Client: Which surface of the target does this nanobody cover? The target is a YlxR domain-containing protein from Actinomycetota.

Target sequence: MATPQRTCIGCRRRQPQSDLVRLVADHGRVRTARRGAPGRGAYLCADVACLEAADGRHAFARAFRGPVTLDASVREAVAQRDEDERR

Starting nanobody: QLQLVESGGGLVQPGGSLRLSCEASGSISGIAYRAWYRQAPGKQRELVAWILRSGWIKYADSVKGRFTISRDNAKNTVYLQMNSLRPEDTAIYYCAAKDIGDYGPQRHWGKGTPVTVSS

Here is the predicted structure of the unmutated complex.
């Protein structure tokens, strides 16, 4: 069965959801989503270049329809997964 | 296009300090991050520190509290201040960078600057 495709808000390419980090906003704070977390989702490649592109384009605010702050753990999680996938 | 040149490596005794520099030149607008990696003989290249365009910084656990990454955007240079050096810090240190529009695994690499920590 094919993995659902989602668009990365950084590079704007479609990727299998399993290759992406899911983000949610909670009271104006963006954090990584746990399995089954409710709410509007946004998706980002496990690539810090995509994270920085999304930040520079204000893509988080657009995706979550309002001002948001990135929780400190988002950059840590993306950077860790980026490094893991590079071996 | 983008070129990275490391400097500041050398031989130092345990407990000593070194400051590495990495100057970027060429087409440098839109750099998503700059980083220091190191590779010891017989080991895989490993991350030492990242500094993202936003100013966010990440260190490898093995260097936290001893190494400090910083930058001077006017000079297009990043630095790695290495204090309390240990023999296990011996490696070739590489500067790396990635453009915002350059998605995927490839990065720009410098040629490396060797650091030896030995009594």
């Amino acid at each position: 069965m094919a993995t659902p495709q989602r668009t990365c808000i950084g590079c704007r390419r479609r990727q299998p959801q399993s290759d992406l980090v899911r983000l949610v906003a909670d009271h104006g704070r963006v954090r990584t989503a746990r399995r089954g977390a409710p709410g509007r989702g946004a998706y980002l490649c496990a690539d810090v270049a995509c994270l920085e592109a999304a930040d520079g384009r204000h893509a988080f605010a657009r995706a979550f329809r309002g001002p948001v702050t990135l929780d400190a753990s988002v950059r840590e999680a993306v950077a860790q997964r980026d490094e893991d996938e590079r071996r | 296009q983008l070129q990275l040149v490391e400097s500041g490596g050398g031989l130092v005794q345990p407990g000593g300090s070194l400051r590495l520099s990495c100057e970027a030149s060429g087409s440098i607008s839109g750099i998503a991050y700059r980083a220091w990696y190191r590779q010891a003989p017989g080991k895989q290249r490993e991350l030492v520190a990242w500094i993202l365009r936003s100013g966010w910084i990440k260190y490898a656990d093995s260097v936290k509290g001893r190494f400090t990454i910083s930058r001077d955007n006017a000079k297009n240079t990043v630095y790695l201040q290495m204090n309390s050096l240990r023999p296990e810090d011996t490696a070739i240190y590489y500067c790396a960078a990635k453009d915002i529009g350059d998605y995927g695994p490839q990065r720009h690499w410098g040629k490396g600057t060797p650091v030896t920590v030995s009594s």

Consultant: A mostly helical face, where the target's Val48, Ala49 and Ala79 lie among acidic residues such as Asp47, Glu52, Glu76 and Glu83. All three CDR loops and part of the framework meet it. Every structure and outcome here is computed, and none is measured. Numbering runs sequentially along each chain, without an antibody scheme.

Client: The first step puts leucine in place of Ile100, in the binder's CDR3. How does it fare?

Consultant: It ranks far better and becomes the incumbent, the design that further edits build on. Isoleucine rests against the target's Ala53, while leucine also reaches Glu52, as does the packing of binder Arg53. Branching farther from the backbone may give a closer fit in this setting.

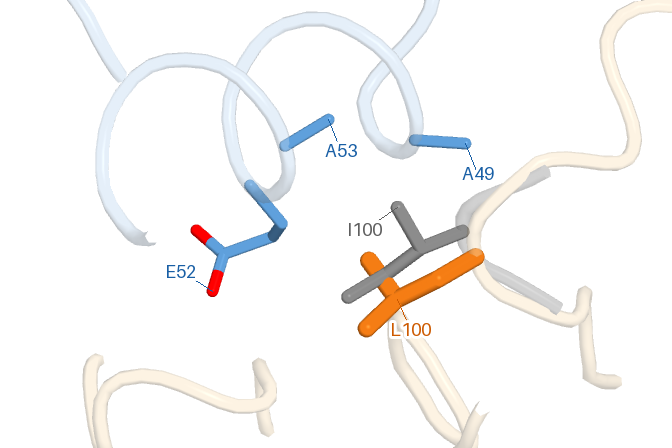
Leucine (new, orange) in place of Ile100 (old, gray), with the target's Ala49, Glu52 and Ala53 in blue. Throughout, dashed lines are the polar contacts of just the one model drawn; the text follows the consensus of the predictions, so the two can differ.

Client: What about tyrosine in place of Leu52, with lysines in place of Arg53 and Ser54, all in CDR2?

Consultant: That ranks far worse. In the incumbent, all three residues engage the target's Glu52, with Leu52 also lying against target Val48 and Arg75, and Arg53 pairing with Asp55. The variant has no reliable placement, perhaps because this cluster is disrupted.

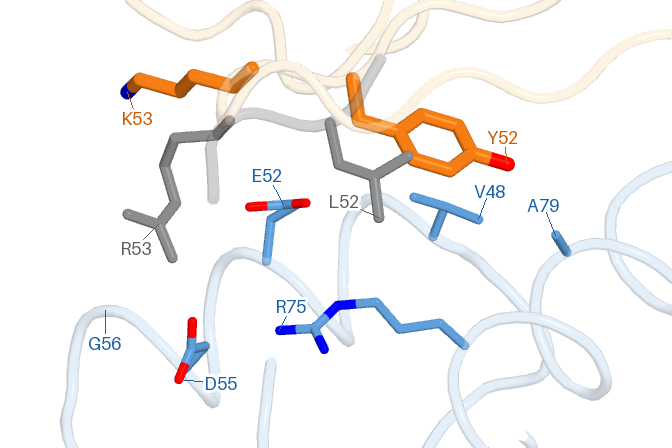
Tyrosine in place of Leu52 and lysine in place of Arg53, near target Val48, Glu52 and Asp55.

Client: And aspartate in place of Trp56 in CDR2, plus alanine in place of Tyr103 in CDR3?

Consultant: Together they are expected to reduce affinity greatly. Trp56 covers the target's Arg75, Glu76 and Ala79, and Tyr103 touches its Cys11. No dependable complex emerges. Losing both rings and bringing an acid toward Glu76 are plausible causes.

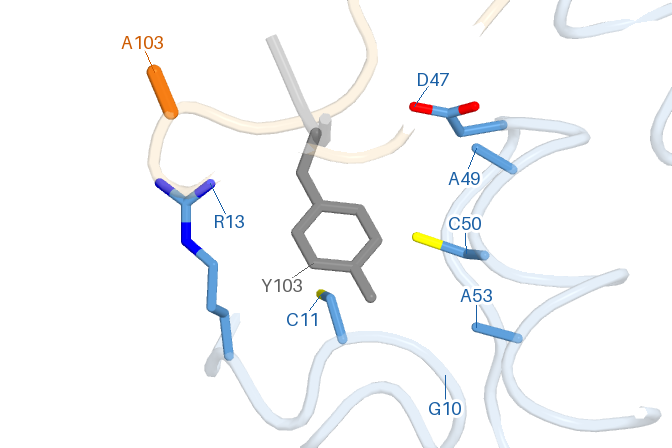
Alanine in place of Tyr103, overlaid on the earlier pose, near target Cys11, Ala49 and Cys50.

Client: Suppose the binder has threonine in place of Ile57 in CDR2 and glycine in place of Tyr103?

Consultant: It ranks far worse. Position 57 has no lasting contact either way. Glycine trades the ring's packing on target Cys11 for a backbone hydrogen bond to Arg13. Despite gains elsewhere, binder Tyr37 loses its hydrogen bond to Glu83 and Arg53 its salt bridge to Glu52, which may contribute.

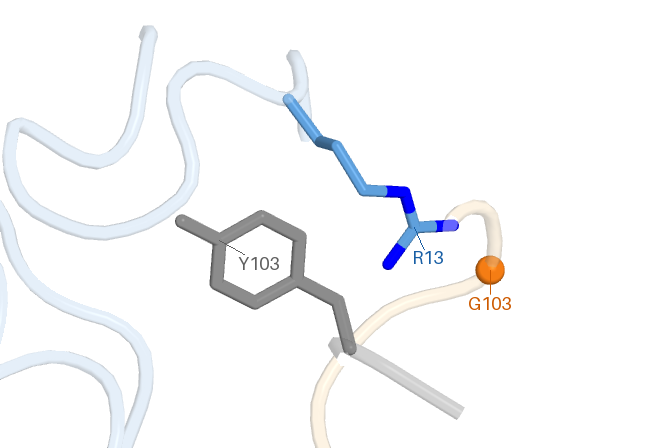
Glycine in place of Tyr103 near target Arg13, with the old binder overlaid on the new pose.

Client: How about lysine in place of Trp50 in CDR2, with aspartate in place of Tyr103?

Consultant: A large reduction in affinity is expected. Trp50 spreads over the target's Val48, Ala79, Asp82 and Glu83, and the variant cannot be placed with confidence. Lysine matches the nearby charges but probably cannot replace that broad ring. The tyrosine's contact is removed too.

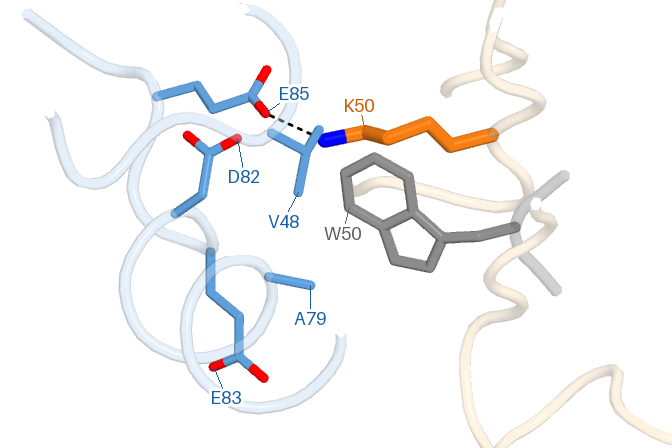
Lysine in place of Trp50, near target Val48, Ala79, Asp82 and Glu83.

Client: The next step has histidine in place of Trp50, serine in place of Trp56 and, in CDR3, asparagine in place of Arg107. What happens?

Consultant: It ranks far worse, and its position on the target is uncertain. Both tryptophans give way to smaller polar groups, and the arginine that pairs with target Glu83 is gone. Any of these could be responsible.

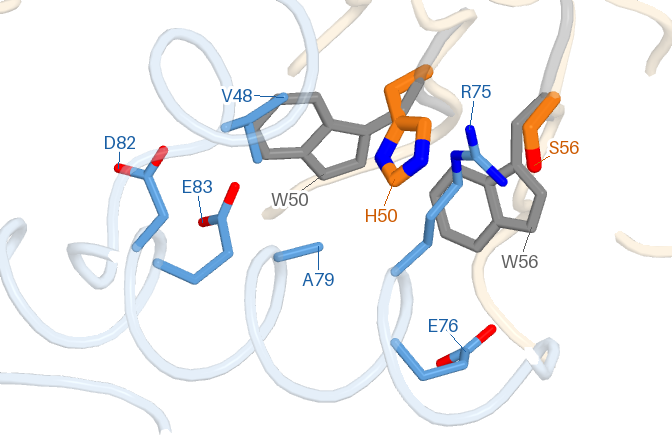
Histidine in place of Trp50 and serine in place of Trp56, overlaid on the earlier pose, near target Val48, Arg75 and Ala79.

Client: What of aspartate in place of Ser54, with arginine in place of Asp102 and valine in place of Tyr103 in CDR3?

Consultant: These are expected to reduce affinity sharply. Serine hydrogen-bonds to the target's Glu52. Aspartate gains a salt bridge to Arg75 but sits close to Glu52 and Asp55, which likely repel it. Binder position 102 makes no stable contact before or after, and valine exchanges packing on target Cys11 for a backbone hydrogen bond to Arg13.

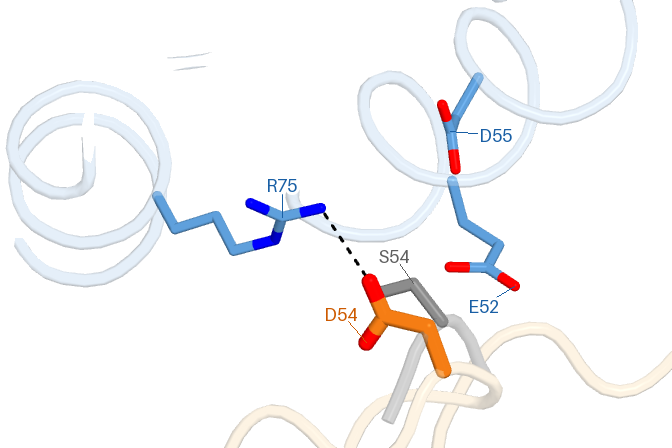
Aspartate in place of Ser54, near target Glu52, Asp55 and Arg75.

Client: And arginine in place of the binder's Leu52?

Consultant: It ranks far worse. Leucine nestles among the target's Val48, Glu52 and Arg75, whereas arginine yields no convincing arrangement. Even with an acid nearby, this spot seems to prefer a compact, nonpolar side chain.

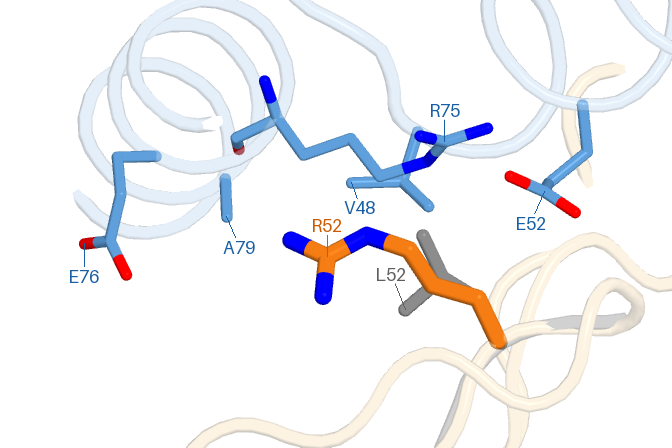
Arginine in place of Leu52, overlaid on the earlier pose, near target Val48, Glu52 and Arg75.

Client: What follows from lysine in place of Tyr103 and leucine in place of Gly104, in CDR3?

Consultant: Predicted affinity falls steeply. Lysine makes a backbone hydrogen bond to target Arg13 instead of packing on Cys11. Leucine only grazes Arg13, much as glycine grazes Asp47. Binder Arg53 also loses hydrogen bonds and packing with Glu52, suggesting the disturbance spreads to CDR2.

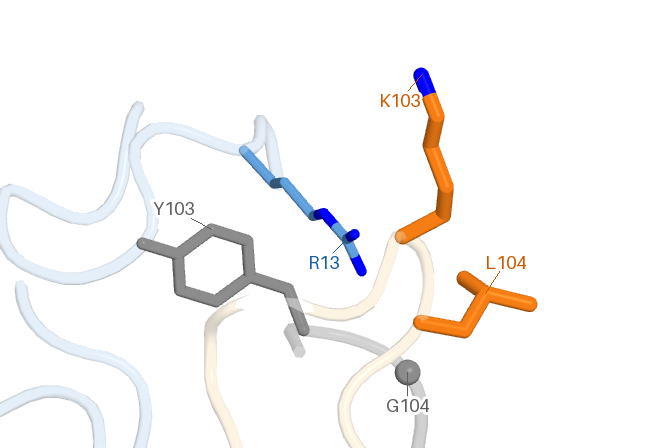
Lysine in place of Tyr103 and leucine in place of Gly104 near target Arg13, with the old binder overlaid on the new pose.

Client: Now isoleucine in place of Trp50, with lysine in place of Asp99 and tyrosine in place of Pro105 in CDR3?

Consultant: This step ranks far worse and gives no trustworthy pose. In the incumbent, Asp99 just brushes target Ala49 and Pro105 has no persistent contact. The missing tryptophan surface is the natural suspect, though replacing proline could also reshape the loop.

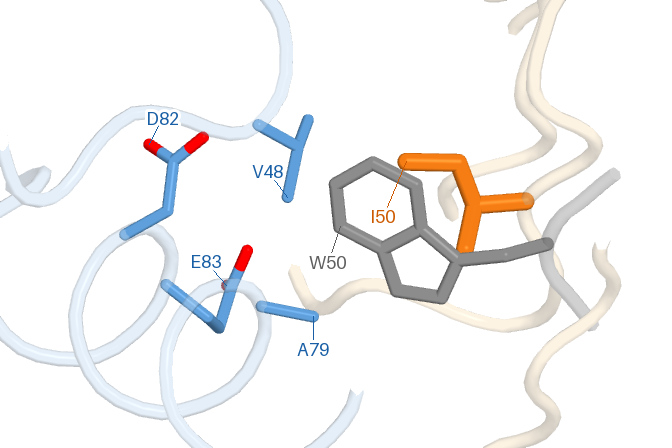
Isoleucine in place of Trp50, near target Val48, Ala79, Asp82 and Glu83.

Client: What does asparagine in place of Arg107 do alone?

Consultant: It is expected to reduce affinity greatly. Arg107 forms a salt bridge with the target's Glu83 and lies against its Arg86 despite their like charges. With the shorter, neutral asparagine, no reliable complex appears, so reach and positive charge probably matter here.

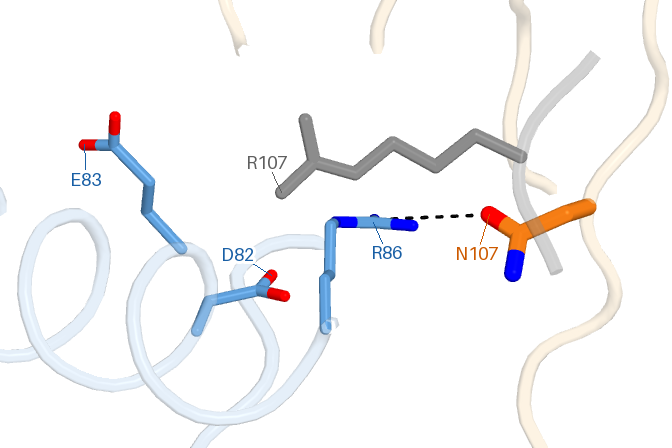
Asparagine in place of Arg107, near target Asp82, Glu83 and Arg86.

Client: How about lysine in place of Arg53 and tyrosine in place of Lys58 in CDR2, plus arginine in place of Tyr103?

Consultant: The combination ranks far worse. Tyrosine cannot keep Lys58's salt bridge to target Glu76, and the side chains meeting Glu52 and Cys11 change as well. The new pose is too uncertain to show which matters most.

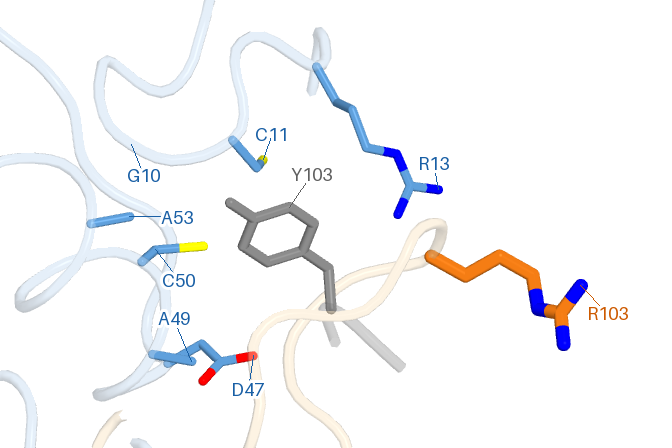
Arginine in place of Tyr103, overlaid on the earlier pose, near target Cys11, Arg13 and Asp47.

Client: And leucine in place of Trp56, with isoleucine in place of Leu100?

Consultant: The pair is expected to enhance affinity, and both edits enter the incumbent. Of the tryptophan's target partners, Leu56 keeps only Arg75, while Ile100 now touches Glu52 and Ala53 just as leucine does. Binder Lys58 gains a hydrogen bond to Gln80 and Ser54 settles against Arg75, but Trp50 leaves Val48. These mixed changes do not clearly explain the gain.

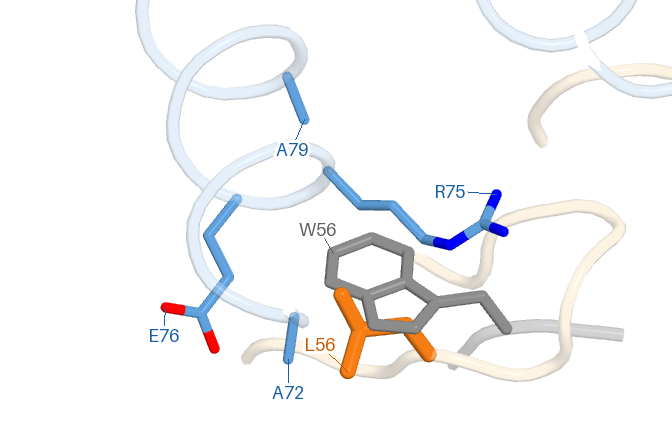
Leucine in place of Trp56, near target Arg75, Glu76 and Ala79.

Client: What about alanine in place of Tyr33 in CDR1, serine in place of Arg53 and tryptophan in place of Leu56?

Consultant: That ranks better, so all three carry forward. Alanine hardly reaches target Val48, where tyrosine packs. Serine hydrogen-bonds to Glu52, which Arg53 by this stage merely leans on, and tryptophan again spans Arg75, Glu76 and Ala79. The pose shifts, with binder Trp50 regaining Val48 while leaving Ala79, and framework Arg45 making a backbone hydrogen bond to target Arg86. The smaller side chains may permit this resettling.

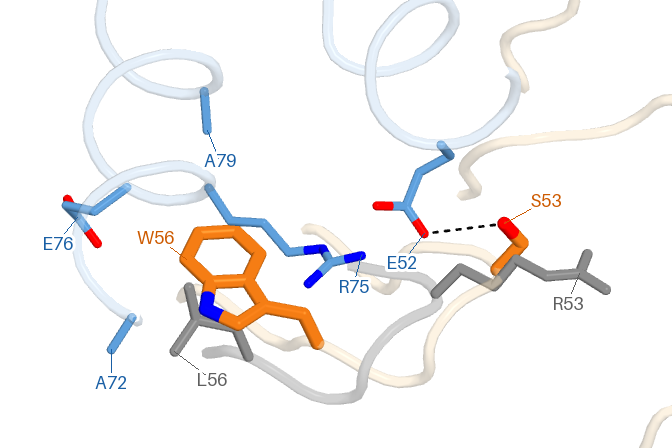
Tryptophan in place of Leu56 and serine in place of Arg53, near target Glu52, Arg75, Glu76 and Ala79.

Client: How does histidine in place of Lys98, in CDR3, compare?

Consultant: It ranks far worse. Lysine forms salt bridges with the target's Asp47 and Asp82. Histidine, shorter and mostly neutral, only skims Asp47, Val48 and Ala49, and binder Tyr37 loses hold of Glu83. The lost charge pairing is the likely cause.

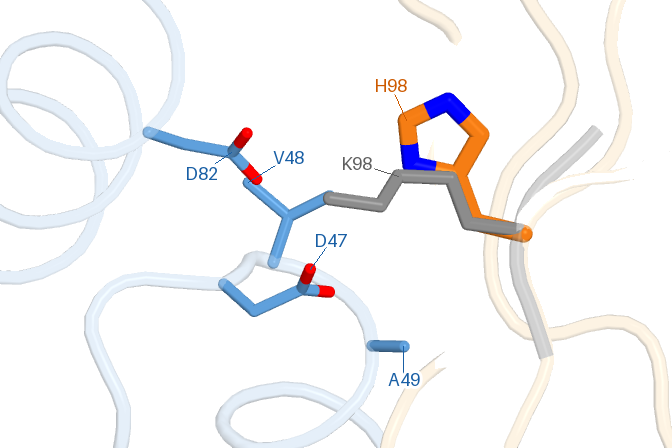
Histidine in place of Lys98, near target Asp47, Val48, Ala49 and Asp82.

Client: And valine in place of Trp50, with glutamine in place of Ser54?

Consultant: Expected affinity is much reduced. Valine fails to keep tryptophan's contact with target Val48. Glutamine rests on Asp55, giving up serine's hydrogen bonds to Glu52 and Arg75. Either loss could account for the drop.

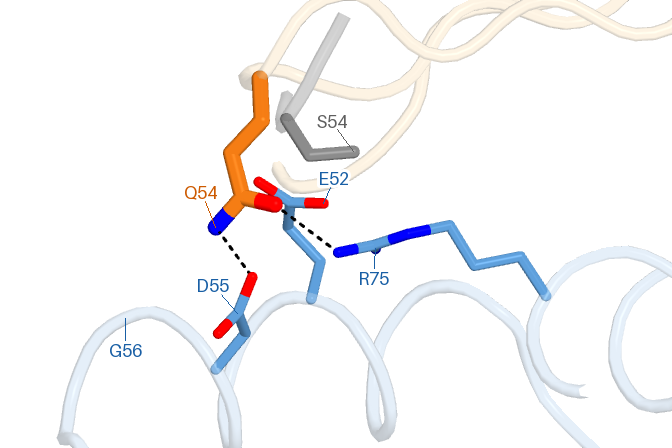
Glutamine in place of Ser54, near target Glu52, Asp55 and Arg75.

Client: Which design ranks best overall?

Consultant: The incumbent from the fourteenth step, which ranks far better than the start and has a confidently predicted interface. Positions 56 and 100 are back to their starting residues, so the net edits are alanine in place of Tyr33 and serine in place of Arg53. No variant separates their effects.

Final nanobody: QLQLVESGGGLVQPGGSLRLSCEASGSISGIAARAWYRQAPGKQRELVAWILSSGWIKYADSVKGRFTISRDNAKNTVYLQMNSLRPEDTAIYYCAAKDIGDYGPQRHWGKGTPVTVSS

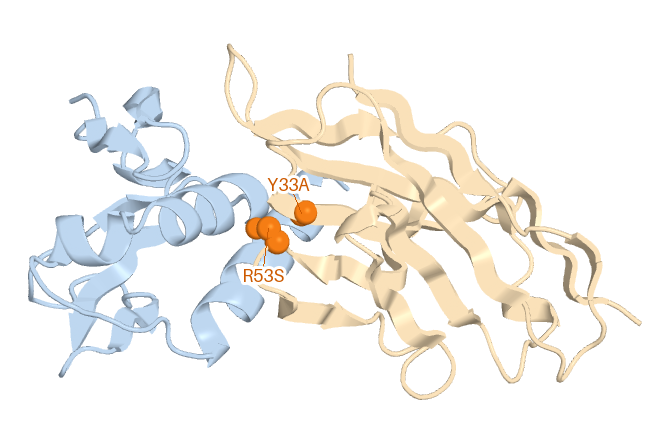
The whole final complex, with the target pale blue, the binder pale orange and side chains differing from the start as orange spheres.

Client: So what does this target want from a binder?

Consultant: The predictions favor long, positive side chains that reach its acids: Lys98 for Asp47 and Asp82, Arg107 for Asp82 or Glu83, and probably Lys58 for Glu76. They also favor nonpolar cover, with binder Trp50 and Leu52 over Val48, tryptophan or leucine at 56 against Arg75, and isoleucine or leucine at 100. Around the target's Glu52, the best design uses small hydrogen-bonding serines at 53 and 54, while framework Tyr37 bonds to Glu83.

Single edits argue against arginine at binder position 52, histidine at 98 and asparagine at 107. Replacing Trp50, Ser54 or Tyr103 also looks risky, though those changes always come with others, and Tyr103 has no steady contact in the final model.